Nanobody substitutions at the interface with a DUF5619 protein

The target was a DUF5619 domain-containing protein from a Deltaproteobacteria bacterium.

Target sequence: MLVNSSCKALEKRHLKNPISVQFNESPLDFEKAKGLAMDIAKKRSEDPMLLAWYDKKAARFSPSVECCDQEKPSWLVYAESRGADIIVEINDLEYVFAFCGSTM

Starting nanobody, numbered sequentially like the target: QVQLVESGGGSVQAGGSLRLSCAASGTTDFLILSGWFRQAPGKEREGVAALFALSGRTYYADSVKGRFTVSLDNAKNTVYLQMNSLKPEDTALYYCAAFRLVDTSGGTERLKGYWGQGTQVTVSA

This is the structural model for those sequences.
């Protein structure tokens, strides 16, 4: 069993004003998704800082925070507590990246 | 309206080098992602290399890592693929692709792709 069996599954309603992106021209892996998300964040902030991410296919996320929160995923709670204000979600929650924009 | 024109393909012996160029014209929008794909006869098209314009991050297929380098000249709207240590299995039709963000109804953004005609690379043993 993977960690976080008690964590709330990610749902679209958990994301606050996400930038939703569709990219279906080729298969997407984590590194391409991260690069795309970073560039989208850079269109909105000069130097965005990546705080958290979620990879649905790999069943992985970062940071690996203890998931005792039953309202939304622990990595998202972490990102919000650190000031995340740029949320990029790709291909209907296949990937989510949470950034802090320093000047937005 | 965006036109991509590839050049630099040709025939070379194994171990040789080629440099592909892809010039973009007719765009007034920023191309956030550019890259190269290839397709060999009887095989599916595969991504070879990609470059994200703002961060500068690059992506390479495992089969070409360390041998191929993608780069972008923003002033010329031209993306390059330097191919070194070529192998017969690199023989393929190479396509340039570039992508821009477009808005769709409902606030979702979509990457719209533009593709070149392809340039043949043939590597003989």

All structures and binding effects were computed, and none was tested experimentally.

Design 1. The nanobody received Leu54 to Ile in CDR2, with Gly107 to Ser and Glu109 to Tyr in CDR3. Leu54 had touched target Asp39, Lys42 and Lys43, while Gly107 had no steady partner. Glu109 had formed a salt bridge with target Arg44 and backbone hydrogen bonds with Ser20 and Gln22. Predicted affinity increased, and this became the working design. Ile54 kept the leucine's contacts, Ser107 bonded backbone to backbone with target Ser20, and Tyr109 retained its backbone bonds while trading the salt bridge for packing on target Ile19. Closer pairing with the target strand may have helped, although no substitution was isolated.

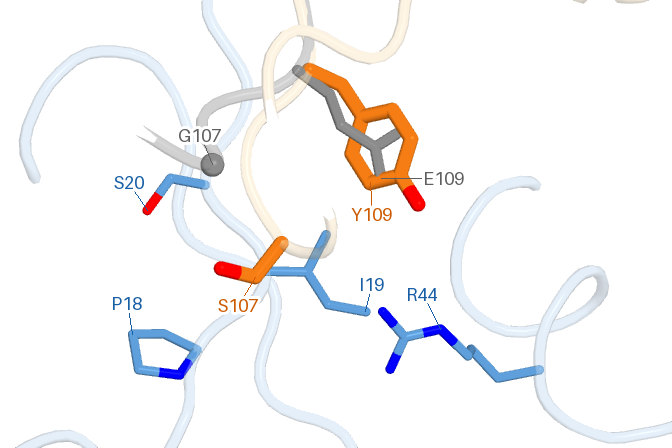
Glu109 to Tyr and Gly107 to Ser near target Ile19, Ser20 and Arg44, with old side chains gray, new ones orange and target residues blue. Here and below, any dashes link polar atoms that lie close in one sampled model; some don't hold up in repeat predictions, and the text doesn't count them.

Design 2. Ile32 to Arg replaced a CDR1 residue that lay against target Leu36 and Asp39. Predicted affinity decreased sharply. The arginine gave up that packing and brought its positive charge near target Lys43, which also lost contact with nanobody Ile54. Repulsion probably compounded the loss of nonpolar contact.

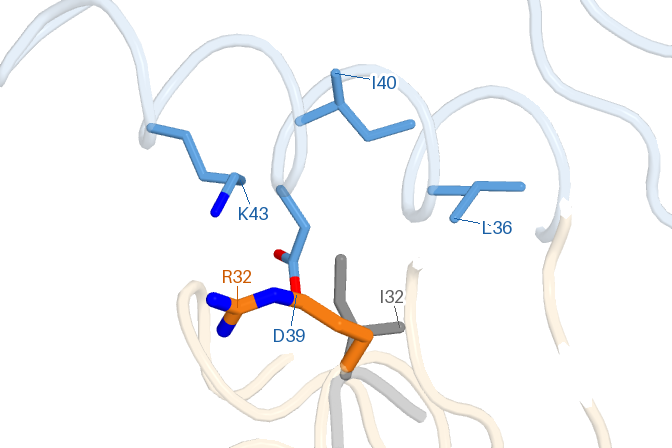
Ile32 to Arg with target Leu36, Asp39, Ile40 and Lys43.

Design 3. Phe30 in CDR1, which rested on target Lys43, was changed to Asn. The result was an increase in predicted affinity, and the substitution was carried forward. Asn30 hydrogen-bonded to Lys43, and nanobody Arg110 gained contact with target Gln22. An amide able to accept a hydrogen bond plausibly suited the lysine better than a phenyl ring.

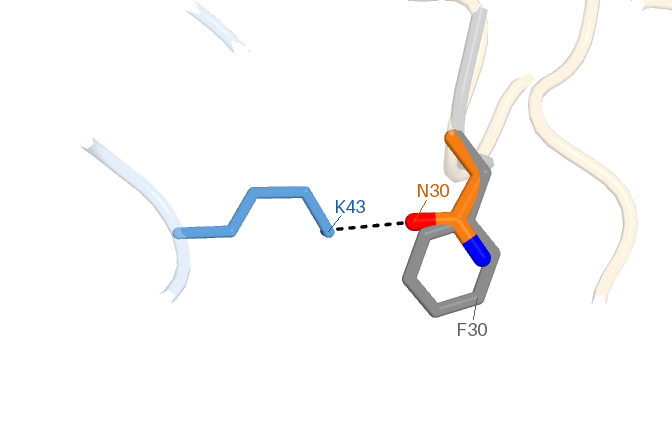
Phe30 to Asn beside target Lys43.

Design 4. Phe52 to Tyr in CDR2 was combined with Phe99 to Ser in CDR3. Phe52 had covered target Lys32, Gly35, Leu36 and Asp39 on the helix, and Phe99 had met target Phe23. A large decrease in predicted affinity followed. Tyr52 preserved the packing and added a hydrogen bond to the Lys32 backbone, but Ser99 scarcely reached Phe23, and nanobody Gly113 lost its bond to target Glu25. Removing the ring at 99 was the likelier cause.

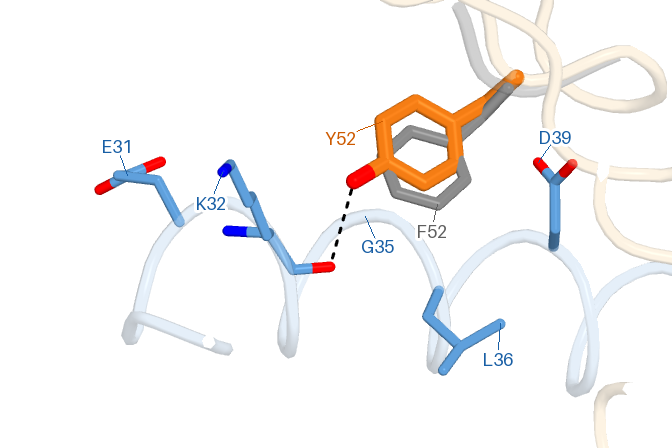
Phe52 to Tyr with target Lys32, Gly35, Leu36 and Asp39.

Design 5. The substitutions were Ile32 to Asp, Tyr59 to Gln and Gly113 to Tyr. Ile32 had contacted target Asp39. Tyr59 in CDR2 had hydrogen-bonded to target Asp29 and leaned on Lys32, while the backbone of Gly113 in CDR3 had bonded to target Glu25. Predicted affinity decreased greatly, and no reliable binding arrangement emerged. Placing an acid near Asp39 could have contributed, as could either other change.

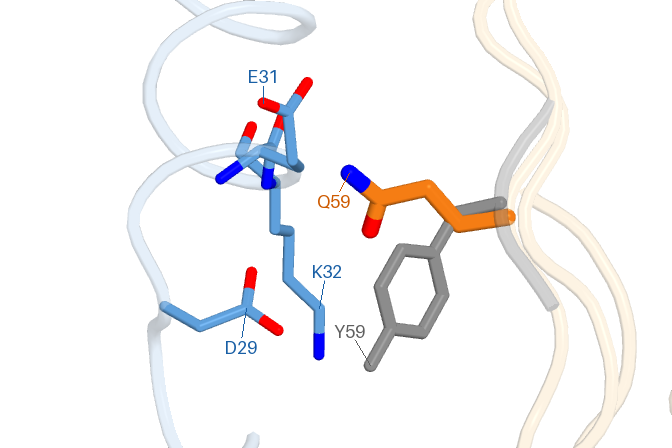
Tyr59 to Gln with target Asp29, Glu31 and Lys32.

Design 6. Gly113 to Pro altered only the residue whose backbone bonded to target Glu25. Predicted affinity decreased. Proline touched Glu25 without forming the hydrogen bond, a loss consistent with its lack of a backbone NH.

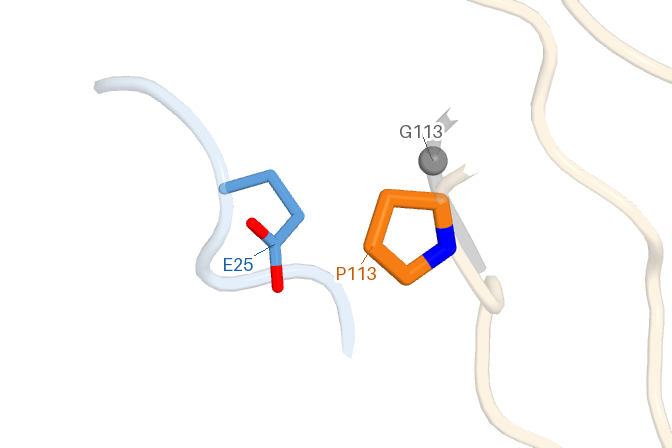
Gly113 to Pro beside target Glu25.

Design 7. Phe52 to Gly was paired with Thr108 to Gly. Phe52 had spanned the target helix from Lys32 to Asp39, whereas Thr108 in CDR3 had only grazed target Ser20. This pair decreased predicted affinity. Gly52 made little contact, and nanobody Ala53 and Ile54 lost their backbone bonds to Asp39, although framework Arg45 and Trp115 reached target Glu25. The missing ring probably unsettled CDR2.

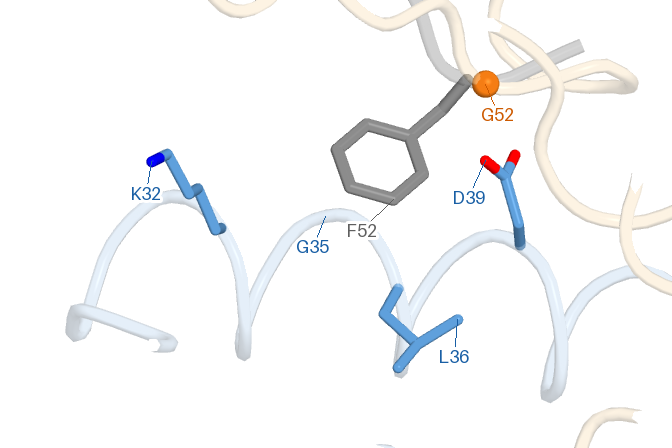
Phe52 to Gly with target Lys32, Gly35, Leu36 and Asp39.

Design 8. Ser55 to Phe, Tyr59 to Asn and Gly113 to Ser were introduced together. Ser55 in CDR2 had bonded to target Asp39 through both backbone and side chain, and had touched Lys42. Tyr59 had engaged target Asp29 and Lys32, and Gly113 target Glu25. The decrease in predicted affinity was large, and the complex could not be modeled with confidence. Removing hydroxyls that served target aspartates was a possible explanation.

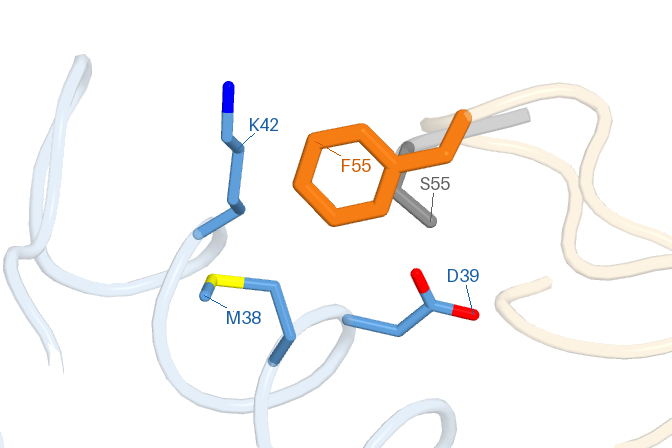
Ser55 to Phe with target Met38, Asp39 and Lys42.

Design 9. Ile54 to Leu restored a starting residue, alongside Gly113 to Met. Ile54 had contacted target Asp39, Lys42 and Lys43, and Gly113 had bonded to target Glu25. Predicted affinity showed a steep decrease. Leu54 no longer reached Lys43, and Met113 packed on Glu25 without the hydrogen bond. Nanobody Ile32, Leu33 and Phe52 also shed contacts, suggesting a wider shift that could not be assigned to either substitution.

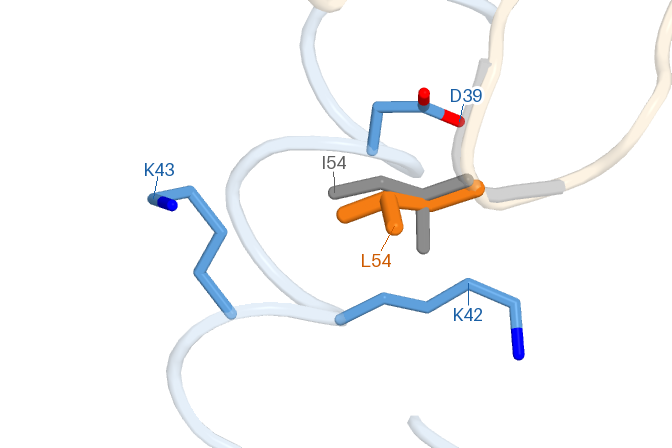
Ile54 to Leu with target Asp39, Lys42 and Lys43.

Design 10. Arg57 to Gly in CDR2 accompanied Thr104 to Leu in CDR3. Arg57 had formed a salt bridge with target Glu31 but also lay near the like charge of Lys34, while Thr104 had no steady target contact. Predicted affinity increased, and both substitutions entered the working design. Neither new residue engaged the target consistently, and Phe52 lost contact with target Asp39. Relief of repulsion may have outweighed the salt bridge, but the contacts left the gain largely unexplained.

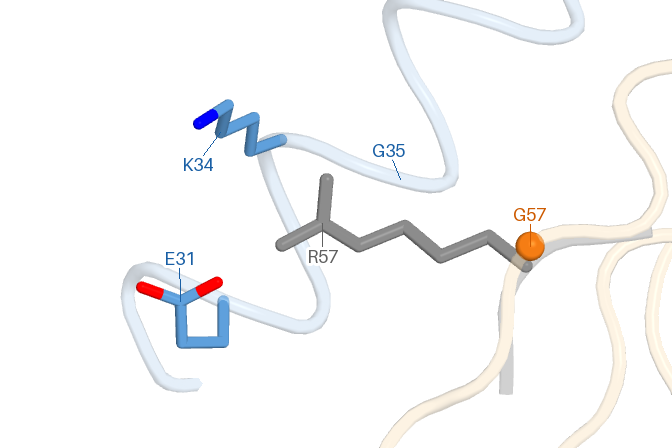
Arg57 to Gly with target Glu31, Lys34 and Gly35.

Design 11. CDR3 received Phe99 to Leu, Gly106 to Ser and Tyr109 to Phe. Phe99 had packed against target Phe23 and Glu25, Gly106 had brushed target Arg44, and Tyr109 had rested on target Ile19 while pairing with the strand. Predicted affinity decreased substantially. With no dependable model of the complex, the cause remained open, although Phe99 had again been replaced, as in design 4.

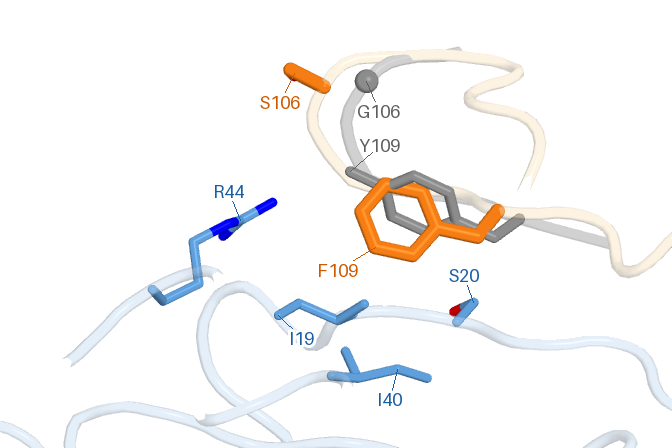
Tyr109 to Phe and Gly106 to Ser with target Ile19, Ser20, Ile40 and Arg44.

Design 12. Phe52 to Tyr was tested alone, at a position then contacting target Lys32, Gly35 and Leu36. Predicted affinity was essentially unchanged, and the working design kept Phe52. Tyrosine bonded to the Lys32 backbone and packed on Gly35, Leu36 and Asp39. The site apparently accepted either ring, which pointed further toward Phe99 to Ser as the liability in design 4.

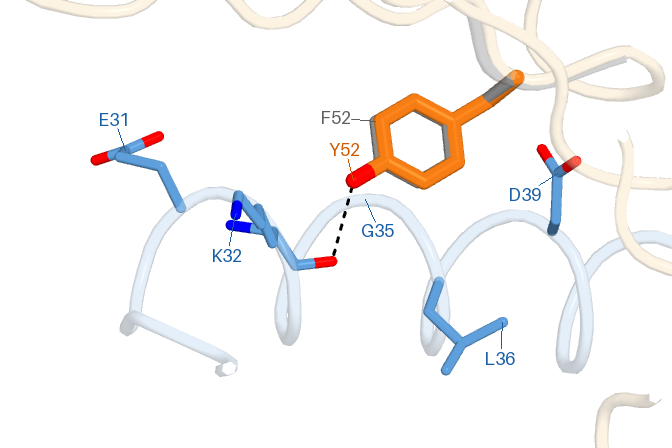
Phe52 to Tyr with target Lys32, Gly35, Leu36 and Asp39.

Design 13. Ile32 to Leu, Phe52 to Asp and Leu101 to Pro altered every CDR. Ile32 had touched target Asp39, Phe52 the helix around Gly35, and Leu101 target Ile40 and Lys43. A marked decrease in predicted affinity resulted, and the nanobody's placement was uncertain. A charge on the helix's nonpolar patch or a proline constraining CDR3 could each have been disruptive.

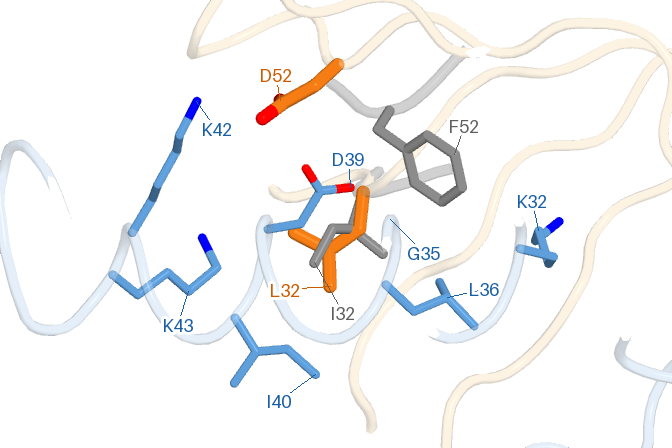
Phe52 to Asp and Ile32 to Leu with target Gly35, Leu36, Asp39 and Ile40.

Design 14. Tyr109 to Leu replaced the ring on target Ile19, at a residue backbone-bonded to target Ser20 and Gln22. Predicted affinity decreased. Leucine preserved these interactions and also reached target Ile40, so no lost contact accounted for the result. A broad, flat side chain may have fitted better.

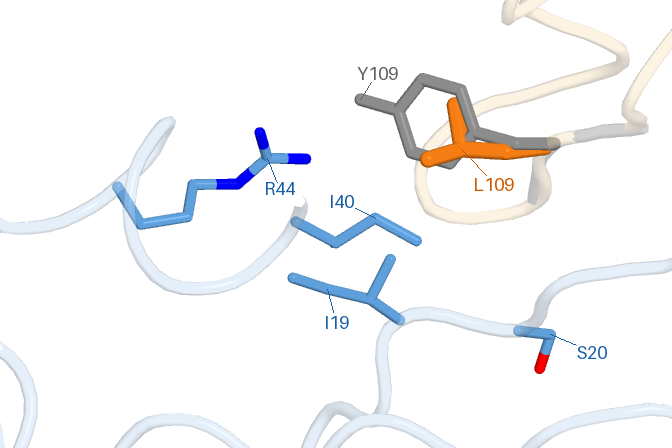
Tyr109 to Leu with target Ile19, Ser20, Ile40 and Arg44.

Design 15. Phe52 to Leu and Phe99 to Leu were combined with Ser107 to Gly. Phe52 had lain on the target helix, Phe99 on target Phe23 and Glu25, and Ser107 had backbone-bonded to target Ser20. Predicted affinity decreased severely, with no trustworthy bound structure. Leucine may have been a poor stand-in for either ring, though the effects were inseparable.

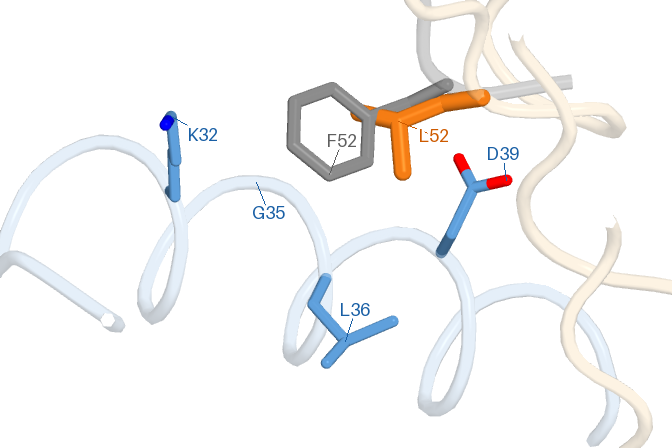
Phe52 to Leu with target Lys32, Gly35, Leu36 and Asp39.

Design 16. Leu33 to Asn in CDR1 was joined by Leu111 to Trp in CDR3. Both leucines had packed on target Phe23, and Leu111 had also touched Leu36 and backbone-bonded to Gln22. There was a large decrease in predicted affinity. Asn33 contacted Leu36 instead of Phe23, while Trp111 kept the earlier contacts and extended to target Val21 and Ile40. Nanobody Ile32 and Ser55 lost packing on the helix. Added polarity, excess bulk or both probably disturbed this hydrophobic cluster.

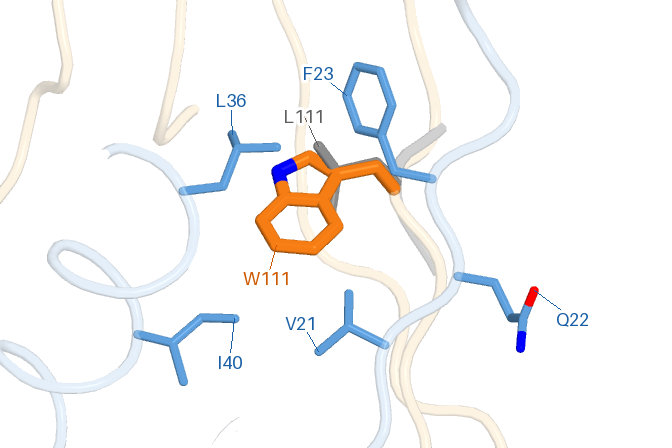
Leu111 to Trp with target Val21, Phe23, Leu36 and Ile40.

Design 17. Tyr109 to Met again changed the residue that met target Ile19, Ser20 and Gln22. Predicted affinity decreased. Methionine maintained those contacts, although nanobody Ile32 and Tyr59 lost packing on target Asp39 and Glu31, respectively. Together with design 14, this suggested that hydrophobicity alone did not reproduce tyrosine's contribution.

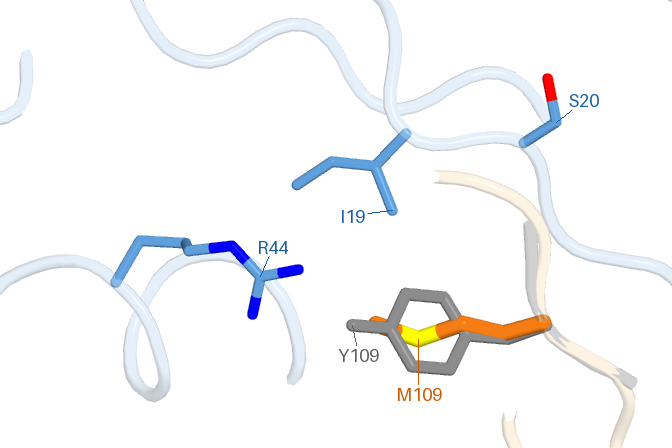
Tyr109 to Met with target Ile19, Ser20 and Arg44.

Design 18. Phe52 to Gly was paired with Ser107 to Val. Phe52 had covered target Lys32, Gly35 and Leu36, and Ser107 had backbone-bonded to target Ser20. The decrease in predicted affinity was pronounced. Val107 kept that bond, but Gly52 only skimmed target Asp39. Nanobody Tyr59 gained contact with target Gly35 and lost its bond to Asp29, perhaps shifting toward the vacated space. Loss of the ring was the likelier cause, though valine could have contributed.

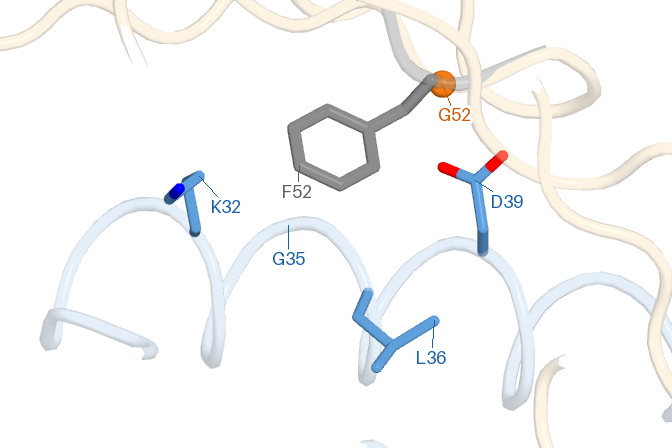
Phe52 to Gly with target Lys32, Gly35, Leu36 and Asp39.

Design 10 was the best overall, with a confidently modeled interface and a large increase in predicted affinity over the start. It carried Phe30 to Asn, Leu54 to Ile, Arg57 to Gly, Thr104 to Leu, Gly107 to Ser and Glu109 to Tyr.

Final sequence: QVQLVESGGGSVQAGGSLRLSCAASGTTDNLILSGWFRQAPGKEREGVAALFAISGGTYYADSVKGRFTVSLDNAKNTVYLQMNSLKPEDTALYYCAAFRLVDLSGSTYRLKGYWGQGTQVTVSA

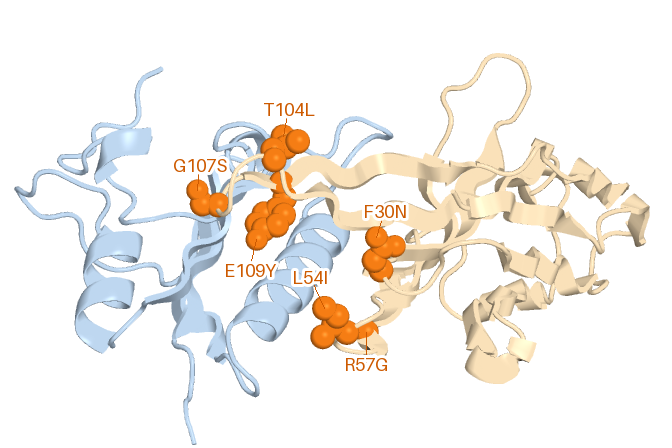
The final complex, with the target pale blue, the nanobody pale orange and side chains differing from the start as orange spheres.

The predictions favored a binder that paired with the target strand and packed against the adjoining helix. Along the strand, nanobody Ser107, Tyr109 and Leu111 supplied backbone bonds to target Ser20 and Gln22, with tyrosine preferred over leucine or methionine at 109. Nanobody Leu33, Phe99 and Leu111 provided hydrophobic cover for target Phe23, and Gly113 offered its backbone to target Glu25.

On the helix, the models favored an aromatic ring at nanobody position 52, either Phe or Tyr, over target Gly35 and Leu36, with aliphatic side chains at 32, 54 and 101. Target Asp39 took hydrogen bonds from nanobody residues 53 to 55, including the Ser55 hydroxyl, and target Asp29 from Tyr59. Asn was preferred to Phe at 30, although its bond to target Lys43 was not evident in the final model. The starting salt bridges to target Glu31 and Arg44 appeared dispensable.

The predictions argued directly against arginine at 32 and proline at 113. Evidence from combined substitutions also weighed against removing the rings at 52, 59 or 99, replacing Gly113 with other residues, or adding polarity or bulk around target Phe23.